The target is a glycosyltransferase family 25 protein from Dothideomycetes.

Target sequence: MRLLTLPTQCELHANSLPQFGAIVAVSREGSPRRESLIVAANITEIDITIPRQPQWTDADVLGMHADKDSRITRGSALAWLGHLNALRWFLSTNLETMLVIEDDVDWDIHLRTYQIPKAAHAIRQLVKDQTNPPGQVQHNVKKNNFWGNVSAWDLLYLGHCGDIFRPSDWQESIPRLMYEDKSLPAINDMHPHTTVFVNFLQLPEYHRMIHQSVFPLCTFAFALTRNGAHRLLTEIAPKERDGGTMAYDVRVVEGCRPSGGLRCWSANPELFHHMSSKSEIEAIDRPDADSGADKGVSKPDEPGDTANIACGVRSKEFFTREQKALKFLRQRVGREGVCLKDEGKVKEPKPMYTGLGDSRMYQ

Starting minibinder: DIFDELLEIMEEFLELIEEAKEQGKGSKEFKEMIKGLEELIKEMEDKDSSISDDEFDYIAGNFIFLYYAFFRYIRR

Structure prediction before any mutation:
Amino acid sequence: MRLLTLPTQCELHANSLPQFGAIVAVSREGSPRRESLIVAANITEIDITIPRQPQWTDADVLGMHADKDSRITRGSALAWLGHLNALRWFLSTNLETMLVIEDDVDWDIHLRTYQIPKAAHAIRQLVKDQTNPPGQVQHNVKKNNFWGNVSAWDLLYLGHCGDIFRPSDWQESIPRLMYEDKSLPAINDMHPHTTVFVNFLQLPEYHRMIHQSVFPLCTFAFALTRNGAHRLLTEIAPKERDGGTMAYDVRVVEGCRPSGGLRCWSANPELFHHMSSKSEIEAIDRPDADSGADKGVSKPDEPGDTANIACGVRSKEFFTREQKALKFLRQRVGREGVCLKDEGKVKEPKPMYTGLGDSRMYQ
Amino acid sequence: DIFDELLEIMEEFLELIEEAKEQGKGSKEFKEMIKGLEELIKEMEDKDSSISDDEFDYIAGNFIFLYYAFFRYIRR
């Protein structure tokens, strides 16, 4: 199967939830990332719900470990409990869909008004091209027209670090559709791992692809239907699998493999990416590594720069506690789409990608 | 098991590079890719059940780079 081109039909408008029942952030009480998340959501006019997490006990953490050959750390178990808390919250409502994000993700200032309508149009078309099994229309579930038929998918990865397509059979067998998105960085300005993927698929400049998920890596933004959330909570990820699972996001990917049975789709390049800061899991598991000495150990990315996000709203230039400044940013940045952090600067061309040994892992 | 699946994919890719080398496509770049891939495989095998999520993502990211760069190289 070759890449399909999205028809030139009008996109539906996105509201402040981009037509999800809720956008839920997994964030513990007192997280240092929460305030900037809320400011970024306000600037881009996105409503975020942060369900309260219980005070997790040592017994709660222990209960997450597999009975045999456990691999997860305390930090991974706490993150997993936070994700299960979000699933329980969602299933306690009558909402049809939820987008789950971690509190350290960033997104483009054009997310709600430009990127989401285009991605949703591509999802509607690709899911429409896929047939449901016989008998699927018996459900008394209201269809979500914006994100397509919610009975036909379980999970949509909007935030990840890429995917692995095997060379033996995947180009022609993976259901996929490409569409134009002019808000992307230029290909040479993307993360090097994304650049090689895009070049491998011969994806044109300023195009995204919606595709069946194969082997997504380091995932942190998950759109879910009620069926997807129910299966994750009760069957796939209620705790670490026997034999060991490195983290919740890895267990979710195992559910998307053929043996897991989830119907999973991905947007690539991703709409959300984690910021370059230390993760909450790492802060829990390695508290001493969080000292100022660690700032000199690795070469950090520039402050406020986020991989594959042309104008990240989590940038320090957009953070403010002042209401007048916030109102200004909402108008100029969120509504008018002006990336003020780049205003007045001449952008130098990126060096051409040159070598096979010149790689860095997403973080 | 995602660990076993990634290791299998990496070993399959190593076979593809070695096959391309035998077909007279051998170059300095191929030798460097083989060495880099063998080092990643060794690191996964050495860490085995004690591999962390961050270590797994690091290895997978470097593998992605080698993997897709190889196909661009042979297509060129």

Every structure here is predicted, and every change in binding is a computational model's judgment of that structure rather than a measurement.

What does E12Q, in the binder's first helix, do?

Prediction: Binding is much weaker. E12 forms a salt bridge with the target's R166, and with glutamine in its place the model cannot dock the binder reliably. The two side chains are similar in size, which suggests that the negative charge matters.

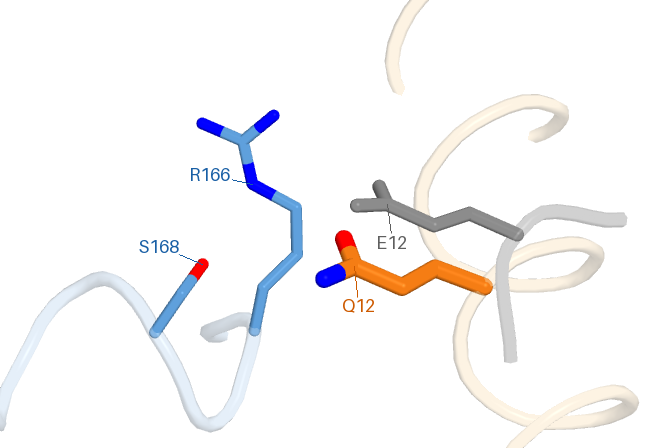
E12Q beside target R166 and S168, with the old side chain in gray, the new one in orange and target residues in blue. In every panel, a dashed line is a polar contact in that particular model; the text counts only contacts that most of the models share.

What about D53G, in the third helix?

Prediction: Binding is stronger. D53 rests against target A247 but also sits near the negatively charged target D249. Glycine only grazes target M246 and A247, so the gain probably comes from relieving charge repulsion. D53G is carried forward.

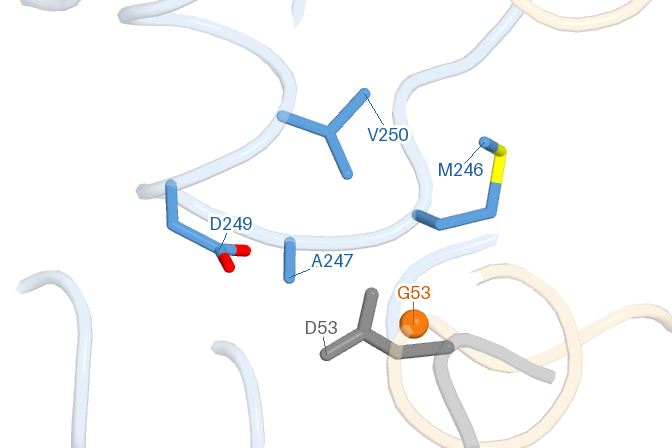
D53G with target M246, A247, D249 and V250.

Does adding a hydroxyl to the first helix with F13Y make a difference?

Prediction: This design binds more weakly than the best design so far. Neither ring makes lasting contact with the target. Elsewhere, binder E8 gains a salt bridge to target R166, and binder I9 and E12 meet target I164 and P167, while binder I2 and R72 lose touch with target R257 and N199. These mixed shifts do not clearly explain the result, and F13 stays.

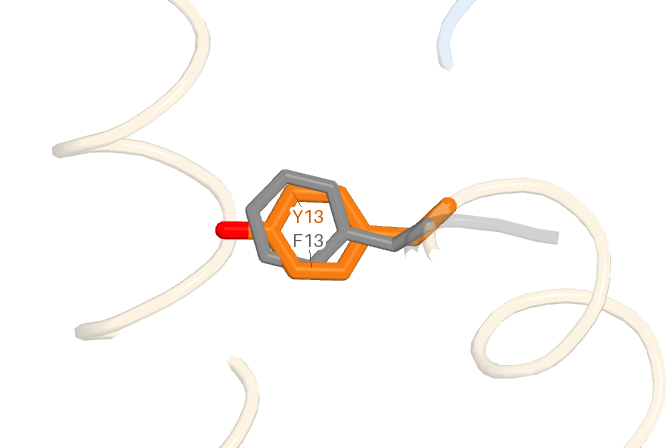
F13Y, with no target residue near enough to show.

How does Y68N, in the third helix, fare?

Prediction: Binding weakens sharply. Y68 hydrogen-bonds to the backbone of target D163 and F165 while its ring lies against target V196, F197 and F200. The asparagine design has no dependable bound arrangement. Its short side chain probably cannot do both jobs, and the tyrosine is retained.

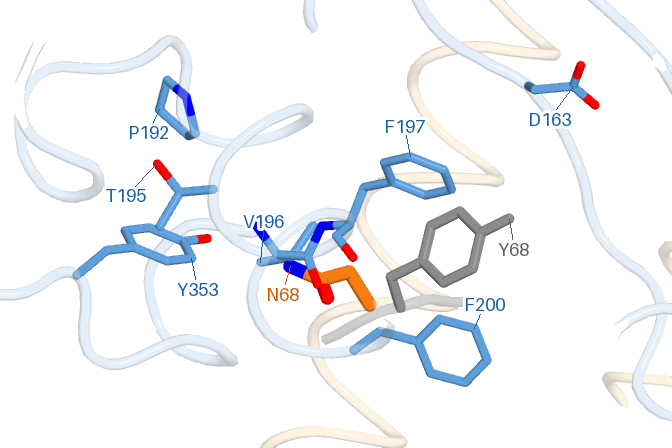
Y68N laid onto the earlier design's pose, with target D163, V196, F197 and F200.

What happens one helical turn away, with F65A?

Prediction: Here too, binding is much weaker. F65 nestles among target P192, H193, V196, Y353 and S359. With alanine, the binder's placement becomes uncertain, plausibly because a methyl group leaves most of that space empty. The mutation is dropped.

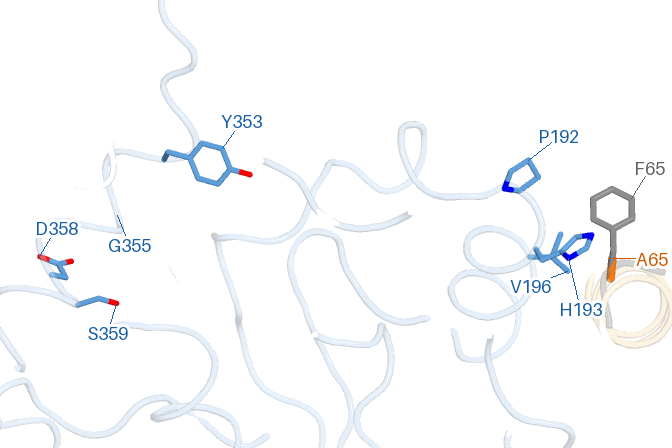
F65A among target P192, H193, V196, Y353 and S359.

How does the binder respond to I51V, in the loop before the third helix?

Prediction: Binding is weaker, so I51 stays. Both isoleucine and valine touch target M246. Valine is one carbon smaller and may cover the methionine less fully, though the contacts alone do not explain the difference.

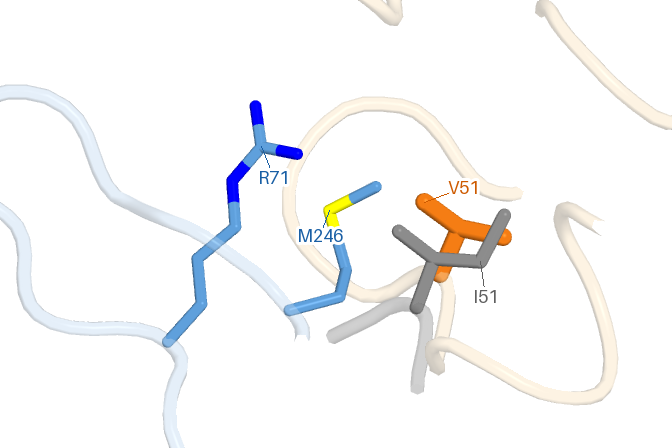
I51V with target R71 and M246.

Back in the first helix, what does E12H bring?

Prediction: It weakens binding. The salt bridge to target R166 disappears, histidine finds no consistent partner, and binder I2 loses contact with target R257. Both replacements for E12 remove its charge and both do worse, which supports keeping the glutamate. Why histidine costs less than glutamine is unclear.

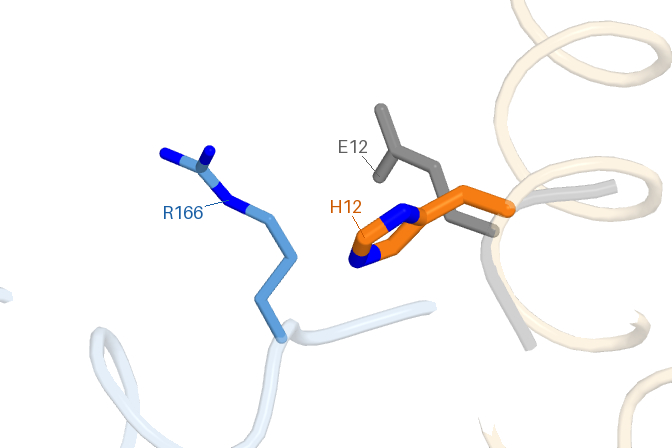
E12H beside target R166.

What if F65H puts a different ring on the third helix?

Prediction: The result is weaker binding. Histidine still meets target H193 and Y353 but gives up P192, V196 and S359. Binder I2 and R75 also lose their contacts with target R257 and Q202. The penalty is smaller than with alanine, suggesting that a small polar ring partly fills a site better suited to a large nonpolar one. F65 is kept.

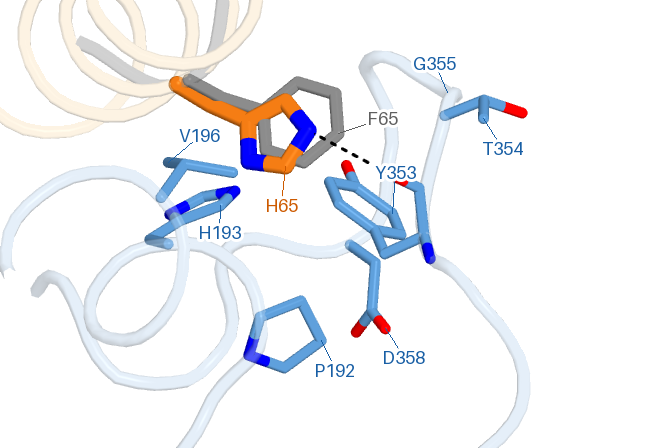
F65H with target P192, H193, V196 and Y353.

What comes of enlarging a third-helix side chain with A69Y?

Prediction: Binding is essentially unchanged. A69 only brushes target V196. Tyrosine hydrogen-bonds to the backbone of target T354 and leans on target L356, which binder F65 now touches as well. The new contacts bring no clear benefit, perhaps because holding a large side chain in place has its own cost. The best design so far keeps its alanine.

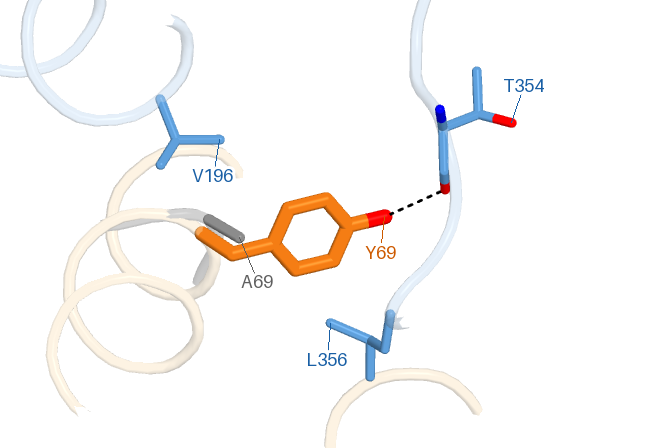
A69Y with target V196, T354 and L356.

And G61I, in the same helix?

Prediction: Binding gets stronger. G61 makes a backbone hydrogen bond to target H193, whereas isoleucine presses against target C161, H193 and Q363. The added side chain likely fills space that glycine leaves open, and replacing a flexible glycine may also steady the helix. G61I joins D53G.

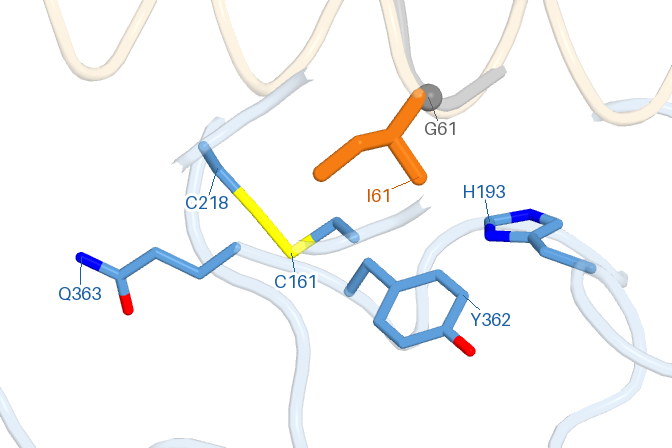
G61I among target C161, H193, C218, Y362 and Q363.

Does I2L, a swap of isomers at the start of the first helix, matter?

Prediction: Leucine gives stronger binding. It preserves isoleucine's contacts with target F215, V250, E254 and R257, including the backbone hydrogen bond to E254, and also reaches target V253. Leucine branches farther from the backbone, a shape that seems to fit this partly hydrophobic patch better. I2L is added to the best design so far.

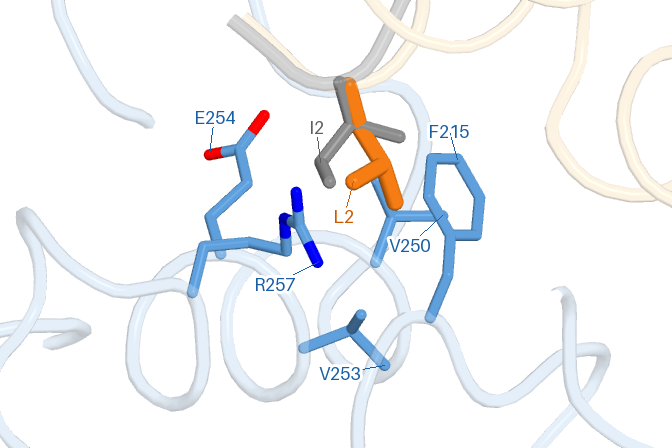
I2L with target F215, V250, V253, E254 and R257.

What is the effect of R72N, near the end of the third helix?

Prediction: Binding strengthens. R72 lies against target N199. Asparagine keeps that contact, adds one with target F200, and hydrogen-bonds to the backbone of target V196 and F200. Binder R75 picks up target Q202, although binder I61 and I64 lose target Y362 and G162. The short amide appears better placed than the long arginine to pair with the nearby backbone. R72N is carried forward.

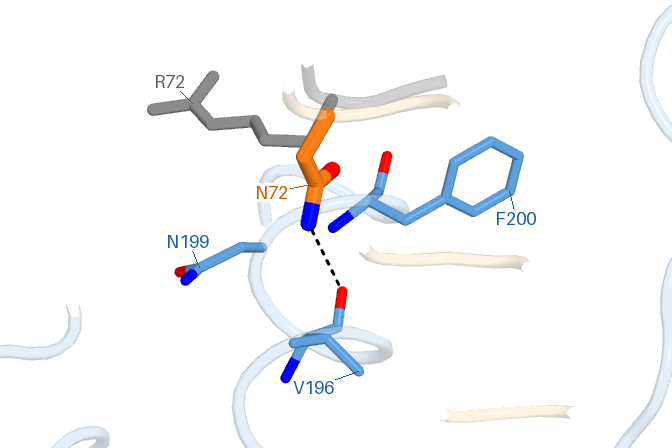
R72N beside target V196, N199 and F200.

With G61I, I2L and R72N now in place, how does Y68N behave?

Prediction: Binding is again much weaker. Asparagine still touches target V196 and F197, but it loses target F200 and the hydrogen bonds to the backbone of target D163 and F165. Binder A60 and Y67 also stop resting on target L217 and F165. The gains elsewhere apparently cannot replace the tyrosine's reach, and Y68 stays.

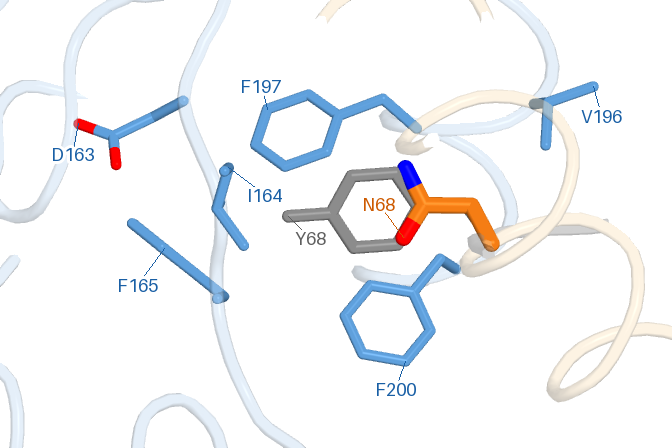
Y68N with target D163, F165, V196, F197 and F200.

What does asparagine do a turn earlier in that helix, as I64N?

Prediction: Binding holds about level. I64 sits against target I164, H193 and L217. Asparagine keeps I164 and L217, loses H193, and gains a hydrogen bond to the backbone of target D163. That bond may offset the lost nonpolar contact. With no clear gain, the mutation is not adopted.

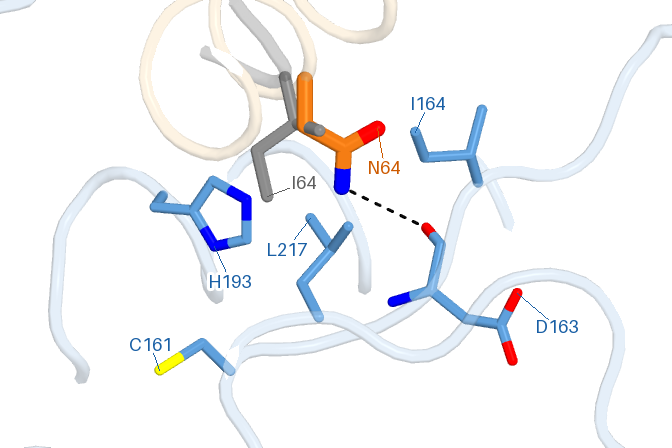
I64N with target D163, I164, H193 and L217.

The best design overall is I2L/D53G/G61I/R72N. Its predicted binding is much stronger than that of the starting design, and its interface is modelled with confidence.

Final sequence: DLFDELLEIMEEFLELIEEAKEQGKGSKEFKEMIKGLEELIKEMEDKDSSISGDEFDYIAINFIFLYYAFFNYIRR

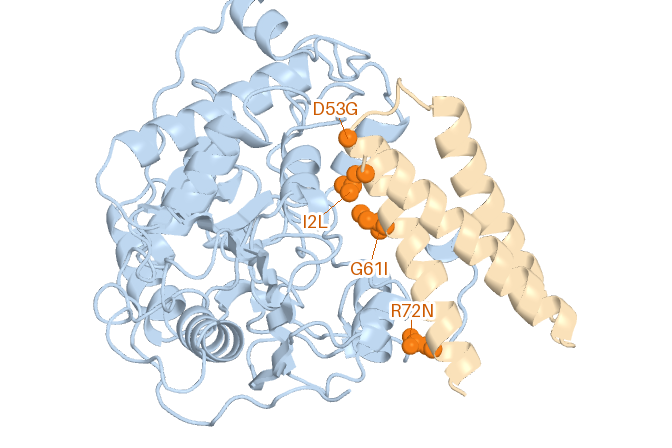
The whole final complex, with the target in pale blue, the binder in pale orange and the side chains of I2L/D53G/G61I/R72N as orange spheres.

So what does this target want from a binder? The predictions favor a third helix anchored by large aromatic side chains. Binder F65 fills the site around target P192, H193, V196 and Y353. Binder Y68 covers target V196, F197 and F200 while bonding to the backbone of target D163 and F165. On the first helix, they favor a negative charge at binder position 12, opposite target R166.

Around those anchors, the model prefers nonpolar side chains of a fitting shape: leucine at binder position 2 to reach target V253, isoleucine at 61 against target C161 and H193, and isoleucine over valine at 51 beside target M246. At binder position 72, it prefers a short amide that can pair with the target's backbone. Binder positions 64 and 69 are more forgiving, accepting asparagine and tyrosine respectively with little predicted change.

The predictions argue against shrinking either aromatic anchor, neutralizing binder E12, or leaving an acidic side chain at binder position 53 near target D249. They also disfavor tyrosine in place of binder F13, even though that position has no regular contact with the target.